# Shaping a minibinder for a phage head-tail adaptor

The target is a putative phage head-tail adaptor from Sphingobium, or possibly one domain of it.

Target sequence: MAFQPLRAGDLRTRIRIEVEGRVSNGQGGWTTAWSPVAVIWAKKVPLRGDEITRDSIQRAVSVTRFVIRHRSDVTAKHRIVEVKQVGEAYEVIGGPWNIRRIDDPYGRRDRLELDCEWQAGLG

Starting 81-residue binder: SRELYVEQVKDQIAEAKTLFGKLRKKGKRGKRRFRRLKRRFRRLKREFRRLRKRPPSEAADDELDELASKIQALINKLHAQ

The target's site is rich in arginine. It includes R7 in a loop, A8 and G9 in a helix, R12, R14, W41 and R69 on strands, and R71 and D73 in another loop. The binder meets it with helices 1 and 3.

All structures here are computed, and each effect reflects a model's assessment of the interface rather than a measurement. Mutations are always in the binder, and each mutant is compared with the parent, the best design so far.

## Mutant 1

Q: What does Y5I+D11Q+D62Q do to the starting design?

A: Predicted binding is reduced, and the model finds no reliable placement for the binder. In the parent, Y5 rests on the target's A8 and G9, while D11 and D62 form salt bridges with target R14 and R7. Glutamine carries no charge, so losing those bridges is a plausible cost, though the three mutations cannot be separated.

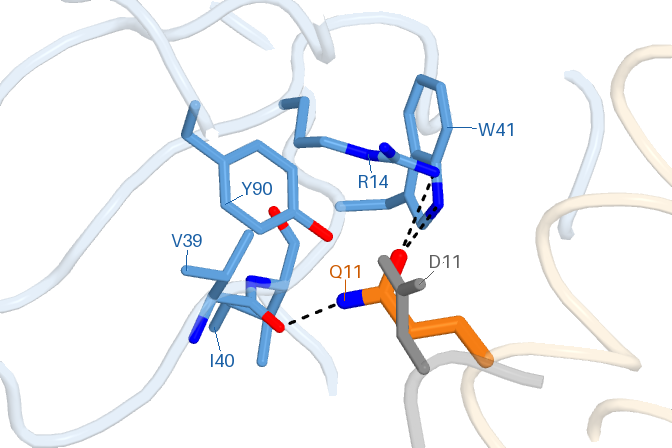
D11Q near target R14, W41 and Y90, with the old side chain gray, the new one orange and target residues blue. In every panel, a dashed line is a polar contact in that particular model; the description keeps to bonds found in a majority of the models.

## Mutant 2

Q: How does E15H+D65S+H79F fare?

A: The modelled interface deteriorates sharply, leaving the binding mode uncertain. The parent's E15 pairs with target R71, D65 with target R7 and R69, and H79 hydrogen-bonds to target D73. Both acids are now gone, and phenylalanine cannot make that hydrogen bond. Any of these losses may contribute.

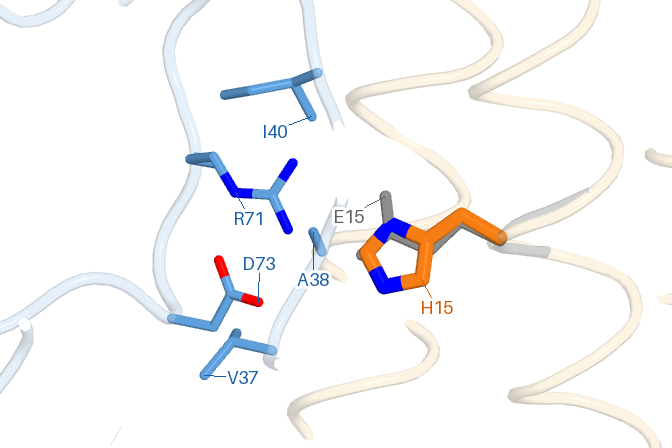
E15H overlaid on the parent's pose, near target I40, R71 and D73.

## Mutant 3

Q: And asparagine at two helix 3 positions, D65N+H79N?

A: Predicted binding is improved, and this becomes the parent. N65 gives up the aspartate's salt bridges but hydrogen-bonds to target R69 and the backbone of target L6. N79 keeps the hydrogen bond to target D73. Neutral amides appear sufficient at both places, although which one brings the gain is unknown.

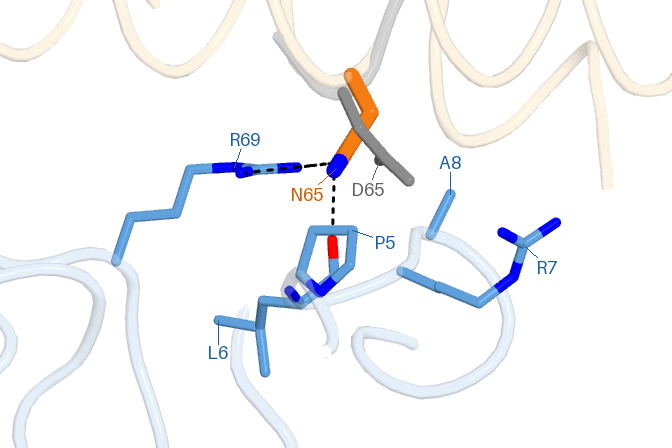
D65N beside target L6, R7, A8 and R69.

## Mutant 4

Q: What follows from D61E, also in helix 3?

A: Predicted binding is essentially unchanged, so the parent stays. D61 has no consistent contact with the target, and the longer glutamate only grazes target R7. The added reach seems to buy little.

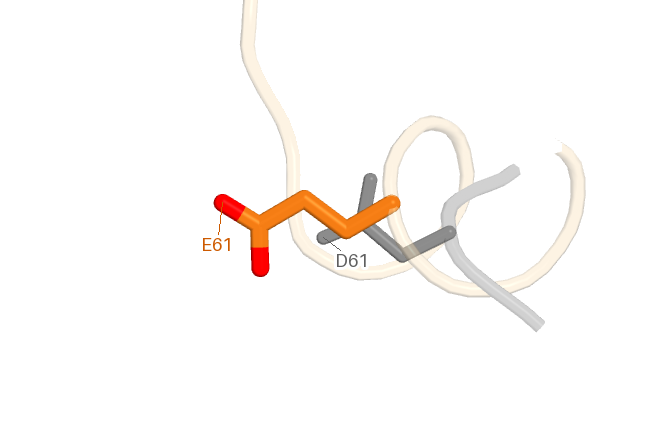
D61E, with no target residue near enough to be drawn.

## Mutant 5

Q: What happens when leucine and isoleucine trade places in L4I+I75L?

A: Predicted affinity decreases greatly. In helix 1, L4 lies against target R12 and W41, whereas I4 keeps only W41. Position 75 makes no steady contact in either form. Elsewhere, hydrogen bonds from D11 to target W41 and from N79 to target D73 disappear, while Q72 gains one to the backbone of target H70. Moving the side-chain branch points may shift how the helices sit, but neither mutation is tested alone.

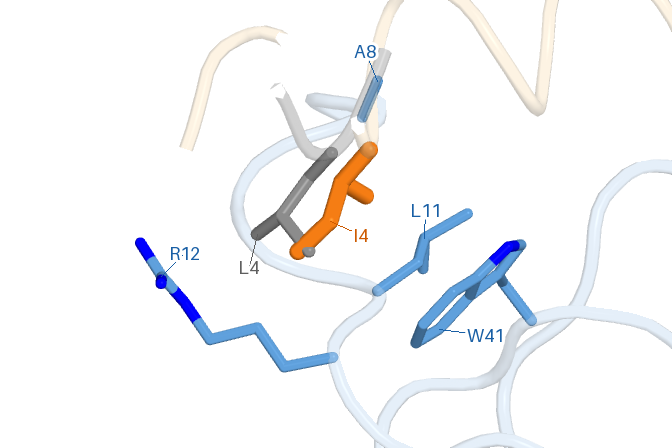
L4I near target A8, L11, R12 and W41.

## Mutant 6

Q: How does the aromatic set L4Y+Y5W+Q72Y compare?

A: It comes out far behind in the prediction, without a dependable docked arrangement. The parent's L4 packs against target R12 and W41, Y5 against target A8, and Q72 against target R69. Each replacement is bulkier, so together they may crowd surfaces that already meet.

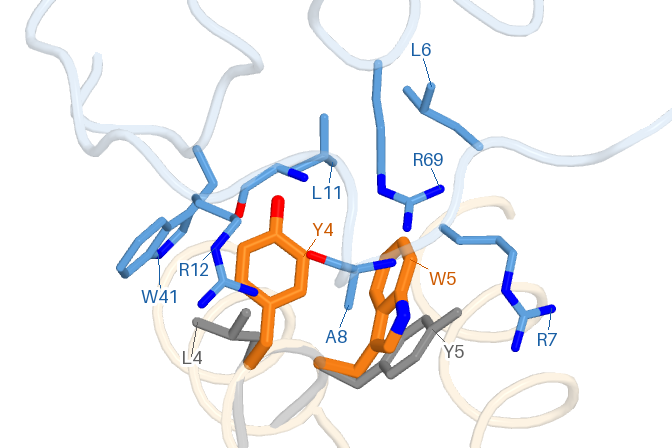
L4Y and Y5W overlaid on the parent's pose, near target R7, A8, R12 and W41.

## Mutant 7

Q: What is the effect of Q8K+D62E?

A: The pair is predicted to be very damaging, and the model cannot settle the binder's position. Q8, in helix 1, lies against target W41 and hydrogen-bonds to target R69, so lysine would put a positive charge beside an arginine. D62E keeps the charge that pairs with target R7. That makes Q8K the likelier cause, though this is only an inference.

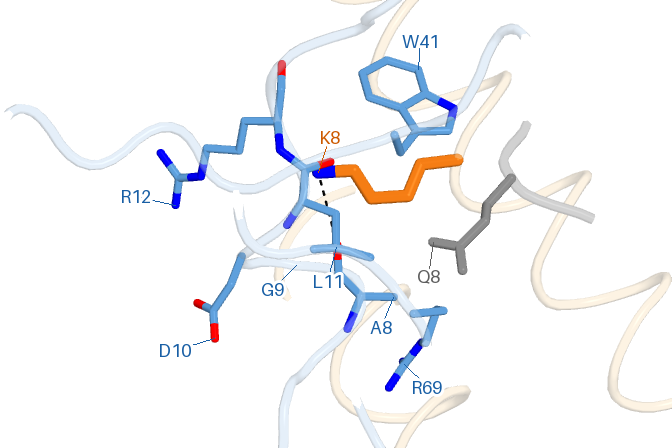
Q8K among target A8, L11, W41 and R69.

## Mutant 8

Q: What does E15K do on its own?

A: Predicted binding is greatly reduced, with no trustworthy complex. The binder's E15 forms a salt bridge with target R71 but also sits near the acidic target D73, so a lysine might seem reasonable. This single change suggests that pairing with the arginine matters more than relieving the repulsion from the aspartate.

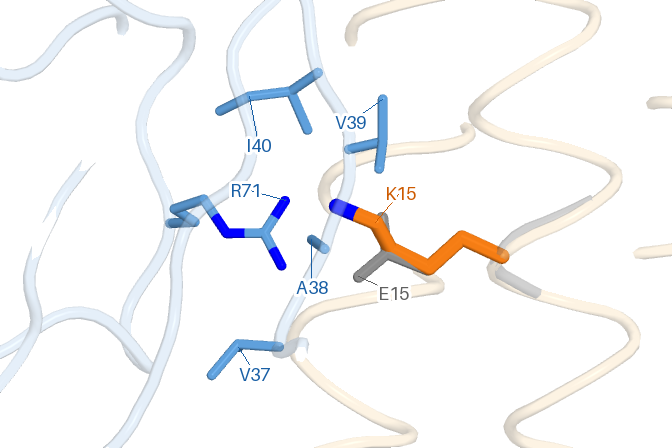
E15K overlaid on the parent's pose, near target A38, I40 and R71.

## Mutant 9

Q: Where does Q8E+E15W+I75E land?

A: Far behind the parent in the prediction, again lacking a convincing placement. Tryptophan cannot replace E15's salt bridge with target R71, which may be explanation enough. Q8E also introduces a charge where the parent's neutral amide meets target W41, while I75 has no steady target contact to lose.

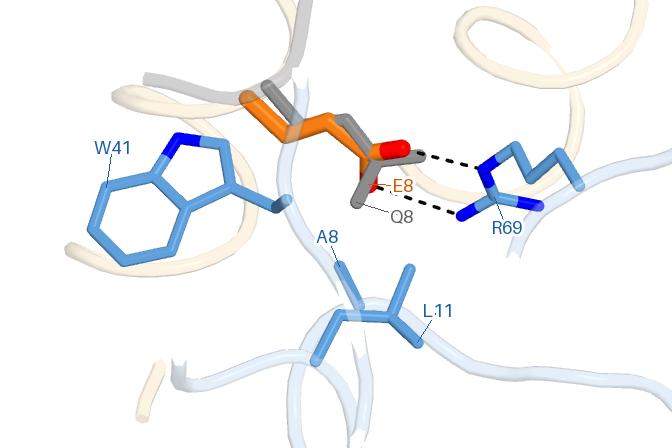
Q8E beside target A8, L11, W41 and R69.

## Mutant 10

Q: What about the charged substitutions Y5R+E15R+Q72E?

A: Predicted affinity decreases steeply, and no clear binding mode emerges. Arginines replace Y5, which rests on target A8, and E15, the partner of target R71. Both probably face repulsion from this basic site. A glutamate at 72 could in principle pair with target R69, but it does not rescue the combination.

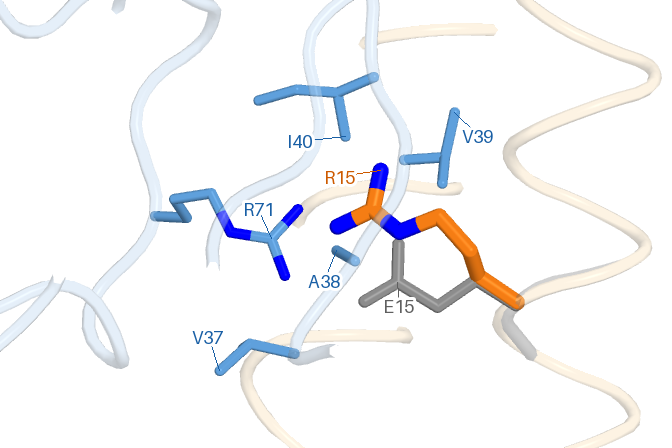
E15R overlaid on the parent's pose, near target A38, I40 and R71.

## Mutant 11

Q: How does the binder respond to V9P+A14K+S69N?

A: The modelled interface improves, and all three mutations pass into the new parent. V9 has no steady target contact, but P9 packs against target A8. Position 14 stays clear of the target, and N69 only brushes target R69 and D110.

Contacts along helix 1 rearrange: L4 leaves target R12 and W41, Y5 moves from target A8 to R12, E7 meets target W41, and Q8 meets target L11. Proline often bends a helix and may cause this shift, but its share of the gain is not isolated.

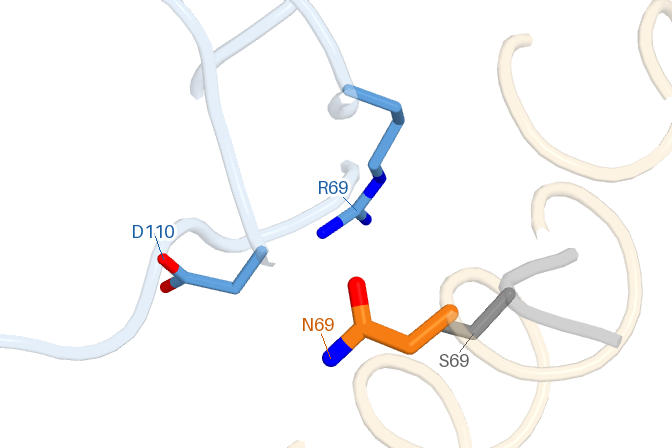
S69N near target R69 and D110.

## Mutant 12

Q: What comes of Q8F+N69S?

A: Predicted binding is strongly reduced, and the binder's placement becomes uncertain. Q8 now nestles among target A8, L11, W41 and R69, hydrogen-bonding to the last. Phenylalanine is larger and cannot make that bond. Since earlier parents dock with serine at 69, suspicion falls mainly on Q8F.

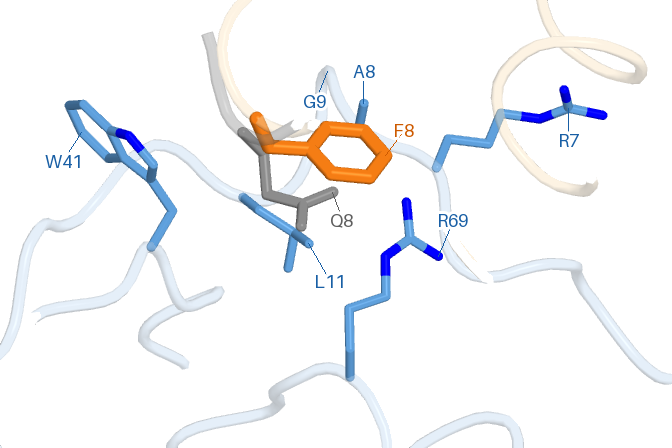
Q8F overlaid on the parent's pose, among target A8, L11, W41 and R69.

## Mutant 13

Q: And Q8W+N65M?

A: This combination is predicted to be highly damaging, with no reliable docking. Both Q8 and N65 hydrogen-bond to target R69 in the parent. Larger, mostly nonpolar side chains probably serve that arginine poorly, and tryptophan may not fit beside target W41.

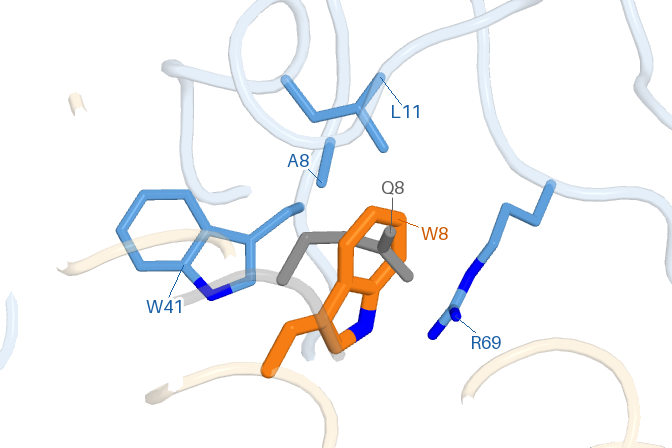
Q8W beside target A8, L11, W41 and R69.

## Mutant 14

Q: What does the single change D61I do?

A: Predicted affinity increases, making this the new parent. In the preceding parent, D61 forms a salt bridge with target R7, whereas isoleucine hardly reaches it. Meanwhile L4 gains packing against target G9, R12 and W41, and Y5 and Q8 lose some contacts.

The gain belongs to D61I, but its own contacts do not explain it. Perhaps the binder settles differently, and with D62 also pairing with target R7, a second acid is dispensable.

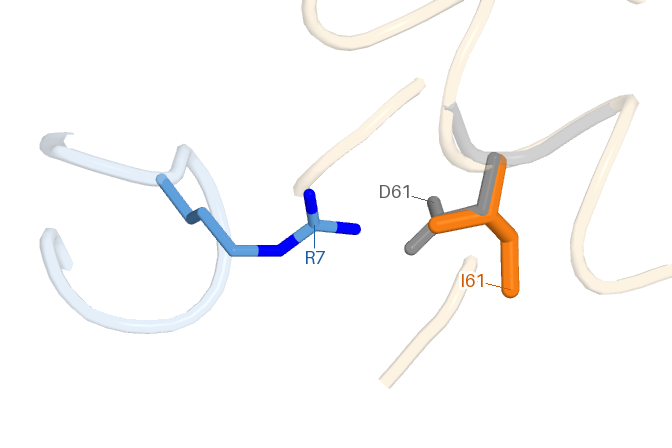
D61I near target R7, with the earlier binder overlaid on the mutant's pose.

## Mutant 15

Q: How does Y5W+D62S+N76S turn out?

A: The modelled interface deteriorates markedly. W5 still covers target A8 and G9 but lacks the tyrosine's hydrogen bonds to target R7 and the G9 backbone. S62 loses the salt bridge with target R7. N76 hydrogen-bonds to the backbone of target H70 and packs against target R71, while the shorter serine only skims that loop. The cost may be spread over all three.

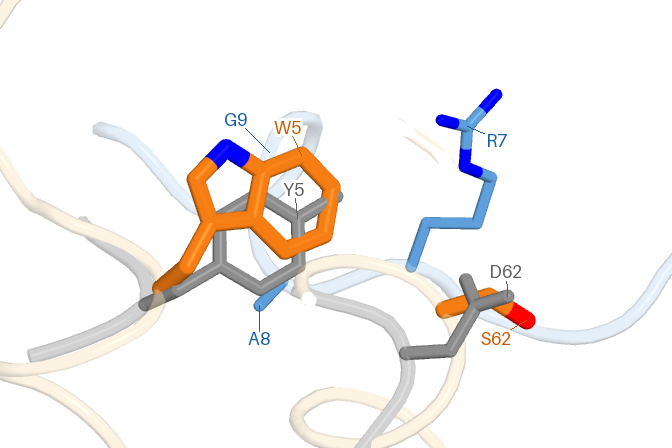
Y5W and D62S near target R7, A8 and G9.

## Mutant 16

Q: What is the result of D11Y+N65V?

A: Predicted binding is much reduced, and the model offers no credible complex. The parent's D11 bridges to target R14 and hydrogen-bonds to target W41, while N65 bonds to the backbone of target A8. Tyrosine removes the charge and valine the amide, so either could be responsible.

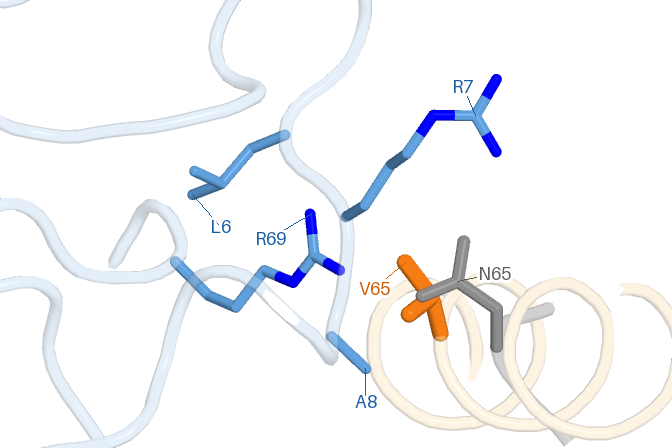
N65V beside target L6, R7, A8 and R69.

## What this target wants

The best design is mutant 14, carrying V9P+A14K+D61I+D65N+S69N+H79N. It comes out far ahead of the start in the prediction, with a confidently modelled interface.

Final sequence: SRELYVEQPKDQIKEAKTLFGKLRKKGKRGKRRFRRLKRRFRRLKREFRRLRKRPPSEAAIDELNELANKIQALINKLNAQ

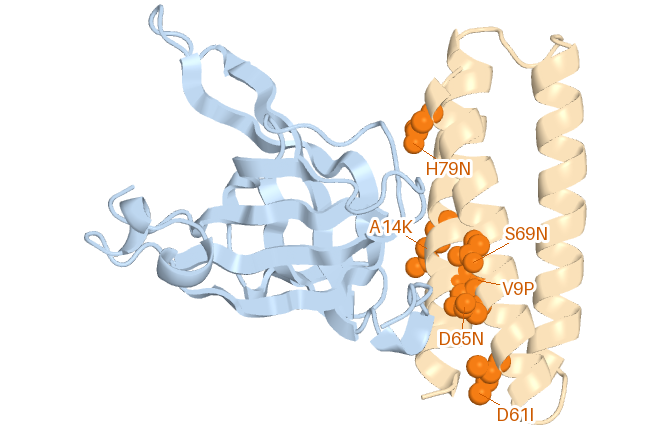
The final complex, with the target pale blue, the binder pale orange and side chains that differ from the start as orange spheres.

The predictions favor acids facing the target's arginines: binder E7 and D11 at R14, E15 at R71, and D62 at R7. The evidence is firmest for E15, the only one changed alone, and E7 is untested.

They also favor a close fit at the start of helix 1, with L4 on target G9, R12 and W41, Y5 over target A8 and G9, and Q8 combining packing on target W41 with hydrogen bonds. Along helix 3, neutral amides suit the site: binder N65 at the backbone of target A8, Q72 on target R69, N76 at target H70 and R71, and N79 at target D73. Binder position 61 does better with isoleucine than aspartate, and P9 is part of a favorable combination.

The predictions argue against positive charge at binder position 15. More tentatively, since these changes come in groups, they argue against bulky or charged replacements for Q8, nonpolar residues at 65, and removing the acids at 11 and 62.